Antibody mutations at the surface of a HicB family protein

The target, a HicB family protein: MKSRNMMAALWEEGGGYVAACPELGVASCGRTPADALSNLKDAVDLYMENARALGFADDLEGALLARRKFASTFEVEG

The starting antibody Fv: VH: QVQLVQSGAEVKKPGASVKVSCKAFGYIFTSDVIHWVRQAPGQGLEWVGWINPKKGKTRYAQKFQGRVTMTRDTSISTAYMELSRLRSDDTAVYYCARMYIRIGFLLDSWGQGTMVTVSS VL: DIQMTQSPSSVSASVGDRVTIACQASQYILDFLNWYQQRPGKAPQLLIYAAFLLQSGVPSRFSGSGSGTDFTLTINSLQPEDFATYYCQQNRGGLLTFGGGTKLEIK

The two are predicted to dock like this:
């Protein structure tokens, strides 16, 4: 089975790290960026398990198959 | 803004059936799951089941299997829960709730609740 | 089915106190654990999702932690509006179960 590339955004929070998958709105955390990303992979797997159980796996196919994914930052007033 | 509006209170005798409706506003009805959760007076929350409105697929808590039927009418964005062979311990407030599937399967919007009273 | 054990069943506390509520799953659920607040006579409201993420509009005095099977909701510096019943809920595999609830009462 071929792997699929999912986006991950990571940032530091409260002495640890958060990792989020924007395509699915799934997030997880860890002590290090690597831990947070590993936990995010597990969370995405469980998310897909739930989606299949609820009958929404096909509805998520666009996010799983999208090939042109981009990331950027932008400035806001703080 | 997501809103779920439920049918009014019901008083039923033991052995009867009740059908509660839940009309959805403010989102695409077929894009998310509707859950039914009940709460007996002074008690905790108890999951009854869910319906996927797009496909009509359902799943019920084991306790209610054989007595509950969940349906929907996508043309009017309305979900239904029917509970048969009512008994006094079915007296409860019945909530519908939308499970937003794109962010962690969240029950992020709840109906106002429908009181169902089962008494002789 | 995954059973959720919530403790304590009730707690009395004063405004300004710190309160901790525990929830334990009978099986591994990673962080697929949500917390709800229910005020008397109202429908439940989502408070925390994914064990630790605050729903929009929830004050920062609420926090969640835990992963796997053991989870905690913490309320720092209780306010009068926080006196309510709190429920945890797991959502793994298309089956939902709620904890038994924790009633937070004013002392």
């Amino acid at each position: 089975m071929k792997s699929r590339n999912m986006m991950a955004a990571l940032w530091e929070e409260g002495g640890g790290y958060v990792a989020a998958c924007p395509e699915l709105g799934v997030a997880s955390c860890g002590r290090t960026p690597a831990d947070a990303l590993s936990n995010l992979k597990d969370a995405v797997d469980l998310y897909m398990e739930n989606a299949r159980a609820l009958g929404f796996a096909d509805d998520l196919e666009g996010a799983l198959l999208a090939r042109r994914k981009f990331a950027s930052t932008f400035e806001v007033e703080g | 803004q997501v809103q779920l509006v439920q049918s009014g209170a019901e008083v039923k005798k033991p052995g009867a059936s009740v059908k509660v409706s839940c009309k959805a506003f403010g989102y695409i009805f077929t894009s998310d799951v509707i859950h039914w959760v009940r709460q007996a007076p002074g008690q905790g929350l108890e999951w009854v089941g869910w319906i996927n409105p797009k496909k009509g697929k359902t799943r019920y808590a084991q306790k209610f299997q054989g007595r509950v039927t969940m349906t929907r009418d996508t043309s009017i964005s309305t979900a239904y829960m029917e509970l048969s062979r009512l008994r006094s311990d079915d007296t409860a407030v019945y909530y519908c709730a939308r499970m937003y599937i794109r962010i962690g399967f969240l029950l992020d919007s709840w109906g106002q609740g429908t009181m169902v009273t089962v008494s002789s | 089915d995954i059973q959720m054990t919530q403790s304590p069943s009730s707690v009395s506390a004063s405004v300004g106190d710190r309160v901790t509520i525990a929830c334990q799953a009978s099986q591994y659920i990673l962080d697929f654990l949500n917390w709800y607040q229910q005020r008397p006579g109202k429908a439940p409201q989502l408070l925390i999702y994914a064990a630790f993420l605050l729903q929009s509009g929830v004050p920062s005095r609420f926090s969640g932690s835990g992963s796997g099977t053991d989870f905690t909701l913490t309320i720092n510096s209780l306010q009068p509006e926080d006196f309510a019943t709190y429920y945890c809920q797991q959502n793994r595999g298309g089956l939902l179960t709620f904890g038994g609830g924790t009633k937070l009462e004013i002392k």

The target site has a helical face carrying A43, L46, Y47, N50, A51, L54, F56 and D59, alongside loop residue L24 and a strand from G25 to C29. Residues are numbered sequentially along each chain, not by an antibody scheme. All structures and binding effects here are computed predictions rather than measurements. Each candidate is built on the current lead, initially the starting antibody, and compared with it.

1. Is there any binding benefit from heavy-chain R102V + light-chain R92Y? None; the pair is a large predicted liability. In the lead, light-chain R92 in CDR-L3 rests against target L46 and forms a salt bridge with E49, while heavy-chain R102 in CDR-H3 only grazes the target. Tyrosine cannot supply that positive charge, but the candidate has no reliably modelled complex, so the cause remains open.

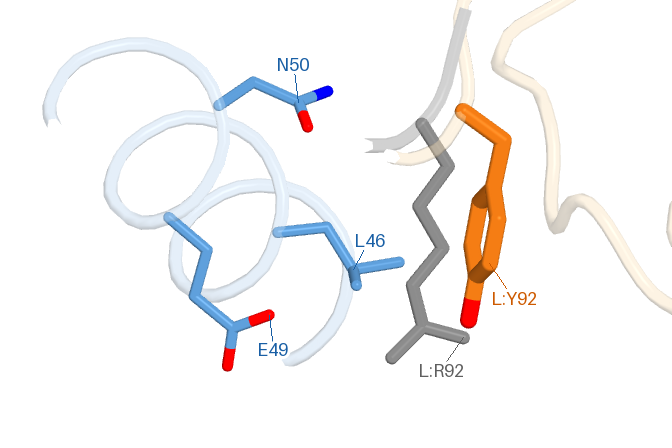
Light-chain R92Y near target L46, E49 and N50, with the old side chain gray, the new one orange and target residues blue. Dashes in these pictures mark polar contacts in a single prediction; the text counts only contacts that most of the models share.

2. Is the heavy-chain K57L + I103F candidate a poorer binder than the current lead? No, it is predicted to bind better, and it becomes the lead. In CDR-H3, F103 keeps isoleucine's contact with target G25 and adds a backbone-to-backbone hydrogen bond with L24. In CDR-H2, L57 gives up lysine's hydrogen bond to the backbone of target A53. Better seating of CDR-H3 may outweigh that loss, though neither mutation is tested alone.

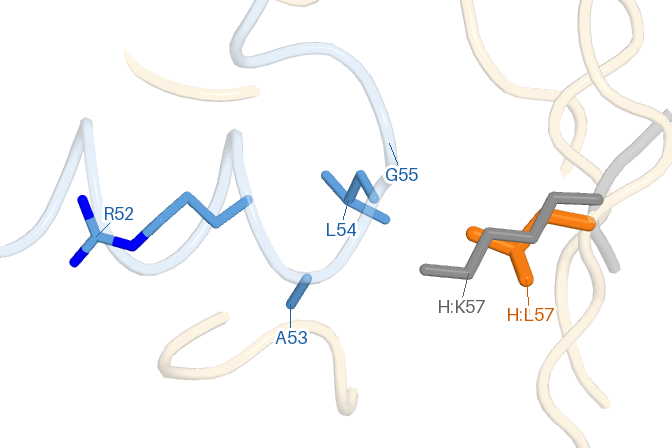
Heavy-chain K57L near target R52, A53, L54 and G55.

3. Is heavy-chain Y100N + F105M an upgrade for binding? Yes, a predicted upgrade, and both mutations carry forward. In CDR-H3, M105 covers target Y47, N50, A51 and L54 as phenylalanine does, but its backbone also hydrogen-bonds to Y47. Neighboring heavy-chain G104 gains backbone bonds to target L24 and Y47, and position 100 goes from no steady contact to brushing Y47. A flexible side chain may let the loop settle closer. The gain comes despite light-chain R92 losing its salt bridge.

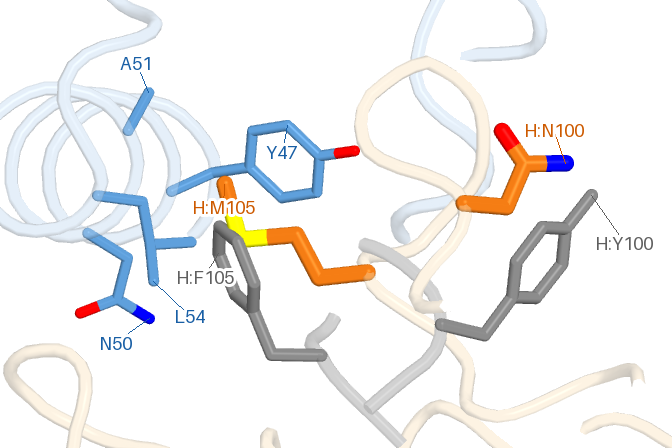
Heavy-chain Y100N + F105M with target Y47, N50, A51 and L54.

4. Does light-chain D31N bring any binding benefit? No benefit and no harm are predicted, so the lead stays. This CDR-L1 residue trades a hydrogen bond to target S28 for one to the backbone of A27, suggesting that the strand does not need a charged partner here.

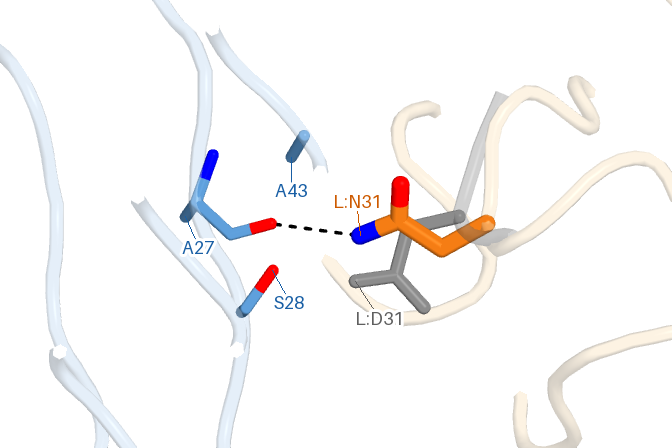
Light-chain D31N with target A27, S28 and A43.

5. Is the heavy-chain W50D + G104M candidate a poorer binder? Yes, a far poorer one by prediction, and it is dropped. W50 in CDR-H2 lies against target A53 and L54, whereas aspartate hardly reaches L54. In CDR-H3, M104 meets target A43 but loses glycine's backbone bonds to L24 and Y47, and the antibody shifts on the target. Either a charge beside a nonpolar patch or bulk in a close-fitting loop could be responsible.

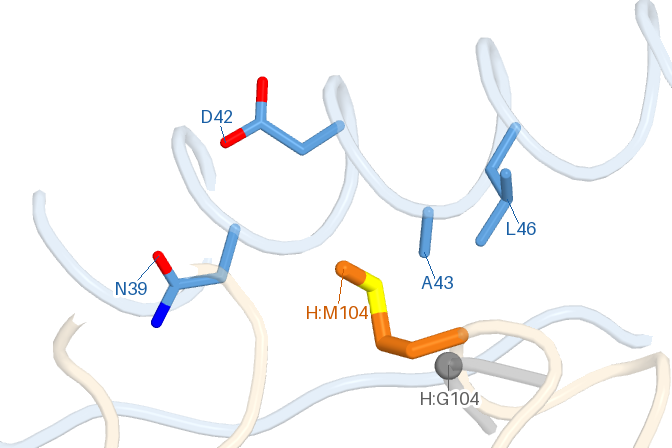
Heavy-chain G104M with target N39, D42, A43 and L46, the old binder overlaid on the new pose.

6. Is heavy-chain N52R + light-chain G93S an upgrade? No, it is a predicted downgrade, and the lead holds. Heavy-chain N52 in CDR-H2 hydrogen-bonds to the backbones of target L54 and G55. Arginine keeps only the G55 bond and adds a salt bridge to D59, while heavy-chain V33, W50 and K55 each lose a contact. Light-chain S93 lacks glycine's backbone bond to target N50. The new charge pair apparently cannot repay the disturbed fit.

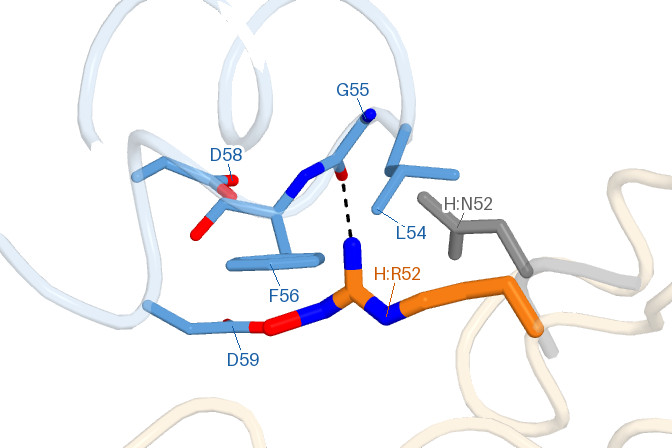
Heavy-chain N52R with target L54, G55, F56, D58 and D59.

7. Is there any binding benefit from light-chain G93D? The prediction shows neither benefit nor harm, and the lead is unchanged. Position 93 loses its backbone bond to target N50, but the backbone of light-chain R92 picks one up. This tolerance hints that heavy-chain N52R is the costlier mutation in candidate 6.

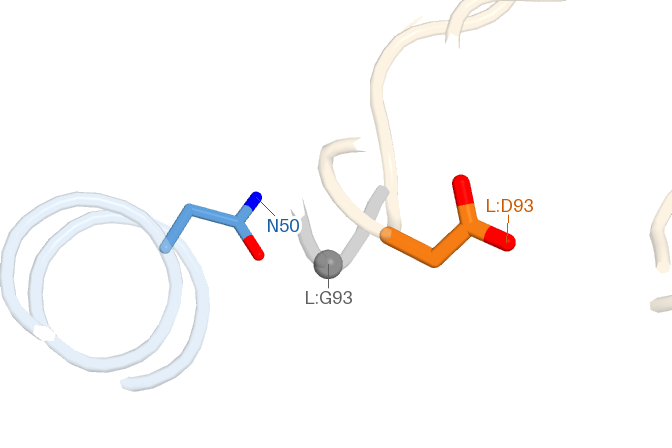
Light-chain G93D beside target N50.

8. Is the light-chain L53I candidate a poorer binder? No, it is computed to be equivalent, and leucine stays. Both side chains at this CDR-L2 position rest on target A27, a small nonpolar contact that seems indifferent to branching.

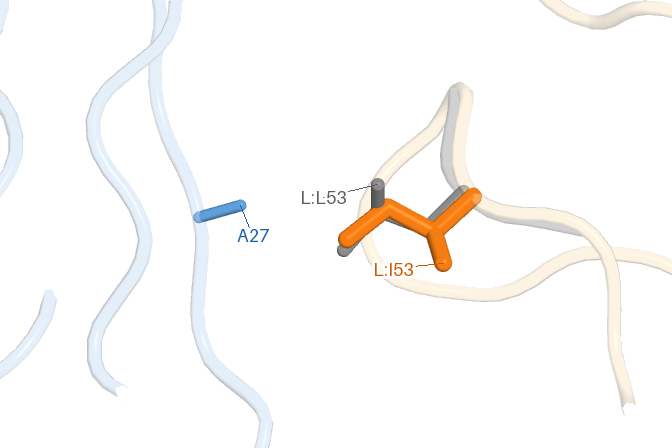
Light-chain L53I beside target A27.

9. Is heavy-chain K54R + R102K an upgrade? No, it is a modelled downgrade and is not kept. In CDR-H2, R54 preserves the salt bridge to target D59 but loses lysine's packing against F56 and D59. In CDR-H3, K102 settles on target L60 in place of several glancing contacts. Both charges are conserved, so side-chain shape probably matters at one or both positions.

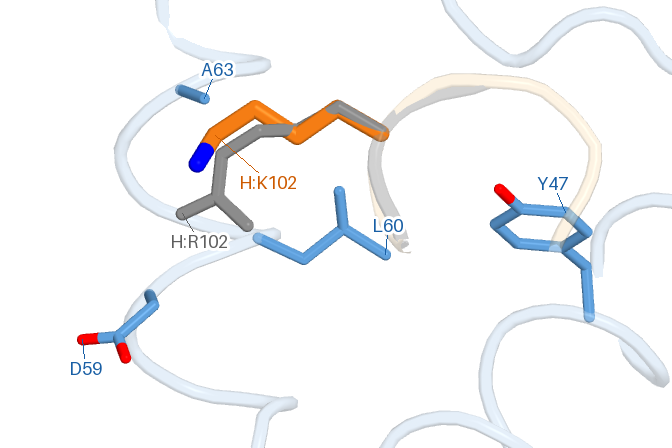
Heavy-chain R102K with target Y47, D59, L60 and A63.

10. Does heavy-chain M105F + light-chain D31N offer any binding benefit? None; it is a predicted liability, and the lead stands. Light-chain N31 makes the same exchange that is neutral in candidate 4, which points to M105F. Phenylalanine touches the same target residues as methionine, yet heavy-chain positions 104 and 105 lose their backbone bonds to target Y47. The rigid ring may hold the loop out of position.

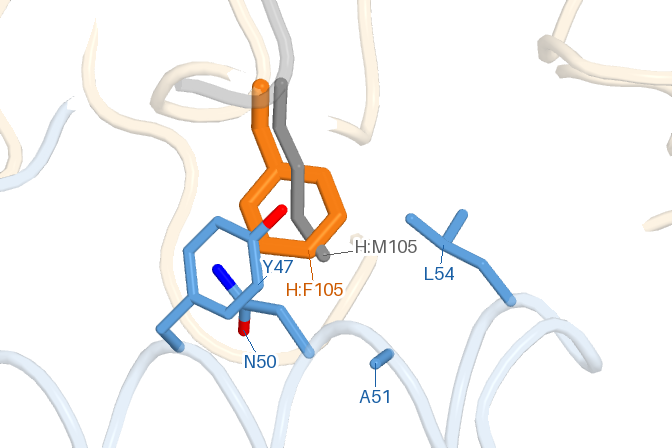
Heavy-chain M105F with target Y47, N50, A51 and L54.

11. Is the heavy-chain D32L + light-chain N91T candidate a poorer binder? Yes, it is expected to bind less well and is set aside. Heavy-chain position 32 in CDR-H1 loses only a faint contact with target F56, and light-chain T91 keeps the backbone bond to target N50. The cost may be indirect: heavy-chain G104 and M105 lose their backbone bonds to the target, even as light-chain R92 regains its salt bridge.

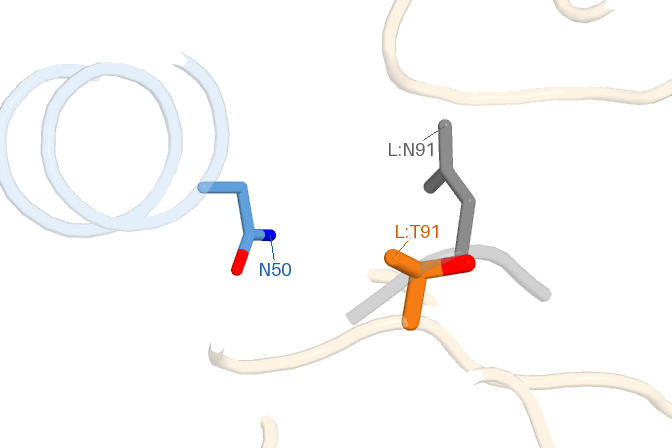
Light-chain N91T beside target N50.

12. Is heavy-chain S31G an upgrade? No, it is a predicted sideways move, and serine stays. Either residue at this CDR-H1 position merely skims target F56, so the hydroxyl seems to contribute little.

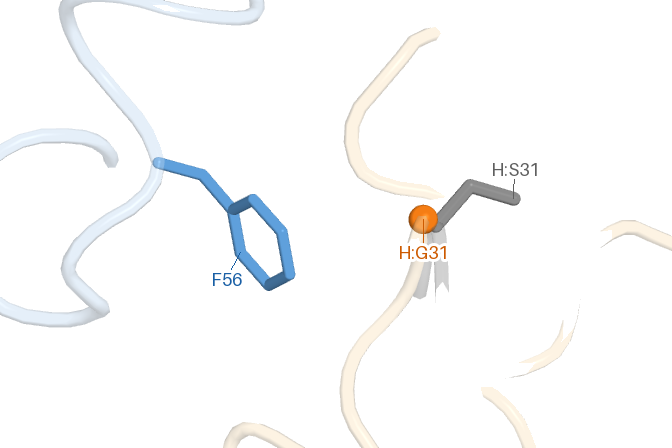
Heavy-chain S31G beside target F56.

13. Is there any binding benefit from heavy-chain S31K + M99V? None; it is a large computed liability and is discarded. K31 still skims target F56, while V99 in CDR-H3 loses methionine's slight touch on target L54. Heavy-chain G104 and M105 again lose their bonds to target Y47. Heavy-chain M99 may support the loop's shape, although an effect of the added lysine cannot be excluded.

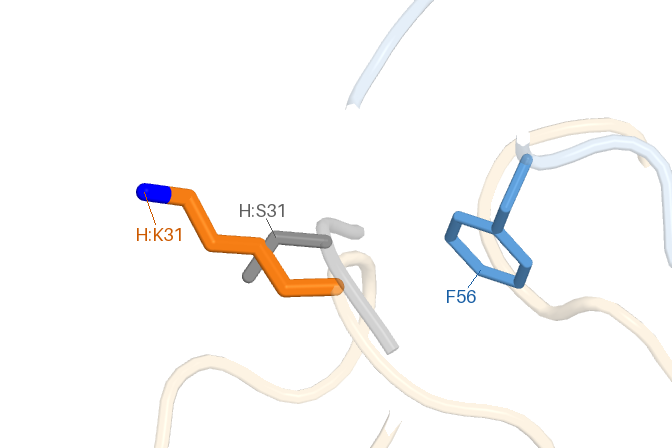
Heavy-chain S31K beside target F56.

14. Is the heavy-chain L57V + M105T candidate a poorer binder? Yes, its predicted binding is far poorer, so the lead remains. In the lead, L57 sits at the fringe of the interface, while M105 lies across the target helix. Short, polar threonine plausibly cannot fill that space, but no dependable pose emerges to show this, and the two mutations are not separated.

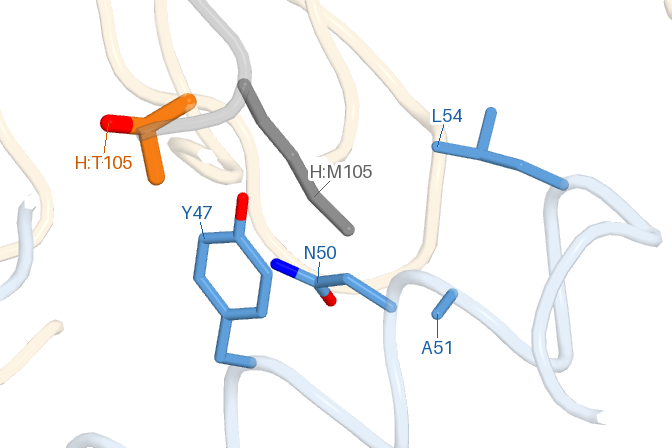
Heavy-chain M105T with target Y47, N50, A51 and L54, the candidate overlaid on the earlier design's pose.

15. Is heavy-chain I101V + M105F an upgrade? No, it is a predicted downgrade and is not adopted. In CDR-H3, V101 retains isoleucine's backbone bond to target Y47 and its contact with F56. F105 again lacks methionine's backbone bond to target Y47, making it the likelier cause, as in candidate 10.

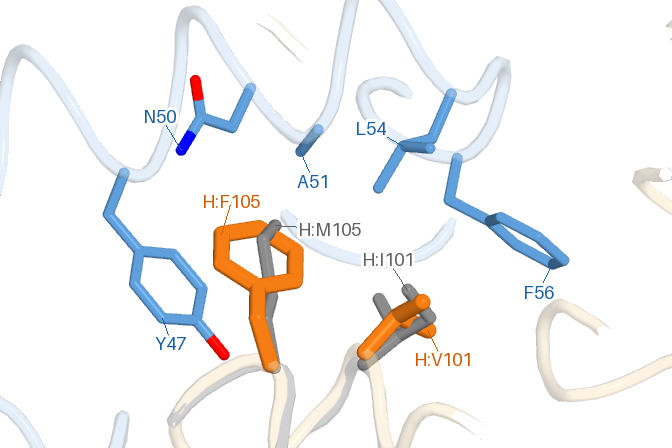
Heavy-chain I101V + M105F with target Y47, N50, A51, L54 and F56.

16. Does light-chain G94T bring any binding benefit? Yes, a predicted benefit, and it becomes the lead. Glycine at this CDR-L3 position scarcely reaches the helix, whereas threonine fits against target N50 and L54, probably filling vacant space. A backbone bond to target N50 passes from light-chain N91 to R92. The gain survives the loss of light-chain D31's bond to target S28 and light-chain F32's contact with target Y47.

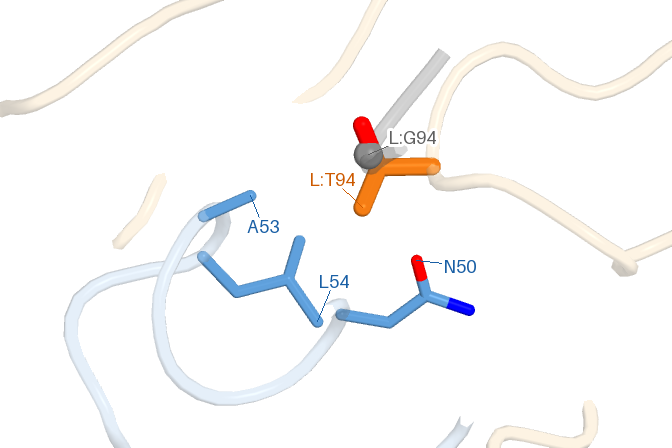
Light-chain G94T with target N50, A53 and L54.

The best design overall carries heavy-chain K57L + Y100N + I103F + F105M and light-chain G94T. It is predicted to bind far better than the starting antibody, with moderate confidence in the modelled interface.

Its sequence: VH: QVQLVQSGAEVKKPGASVKVSCKAFGYIFTSDVIHWVRQAPGQGLEWVGWINPKKGLTRYAQKFQGRVTMTRDTSISTAYMELSRLRSDDTAVYYCARMNIRFGMLLDSWGQGTMVTVSS VL: DIQMTQSPSSVSASVGDRVTIACQASQYILDFLNWYQQRPGKAPQLLIYAAFLLQSGVPSRFSGSGSGTDFTLTINSLQPEDFATYYCQQNRGTLLTFGGGTKLEIK

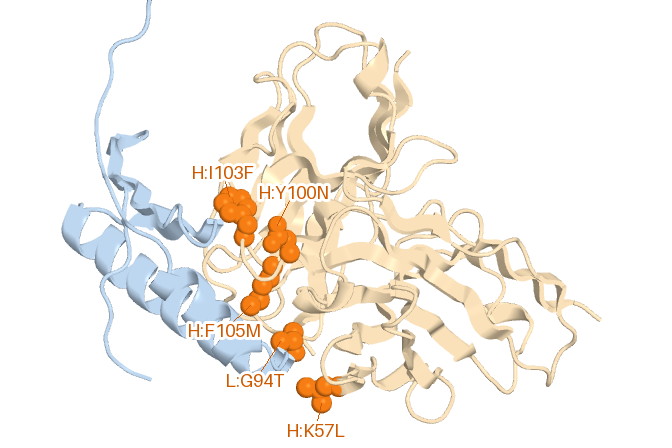
The whole final complex, with the target pale blue, the binder pale orange and side chains that differ from the start as orange spheres.

Against this target, the predictions favor a CDR-H3 whose backbone hydrogen-bonds to target L24 and Y47. In the best design, that means aromatic F103, tiny G104 and flexible, nonpolar M105 on the heavy chain. Target L54 and F56 are covered by hydrophobic heavy-chain V33, W50 and I101, with compact N52 bonding to the target backbone and K54 pairing with target D59. On the light chain, F32 and F52 provide aromatic packing, and threonine is favored over glycine at 94.

Light-chain positions 31, 53 and 93 and heavy-chain position 31 tolerate the single mutations tried. The predictions disfavor phenylalanine at heavy-chain 105 and, on evidence from paired mutations only, threonine there, bulk at 104, aspartate at 50, arginine at 52 and valine at 99. Above all, they argue against disturbing the CDR-H3 backbone bonds to target Y47, even when a salt bridge is gained elsewhere.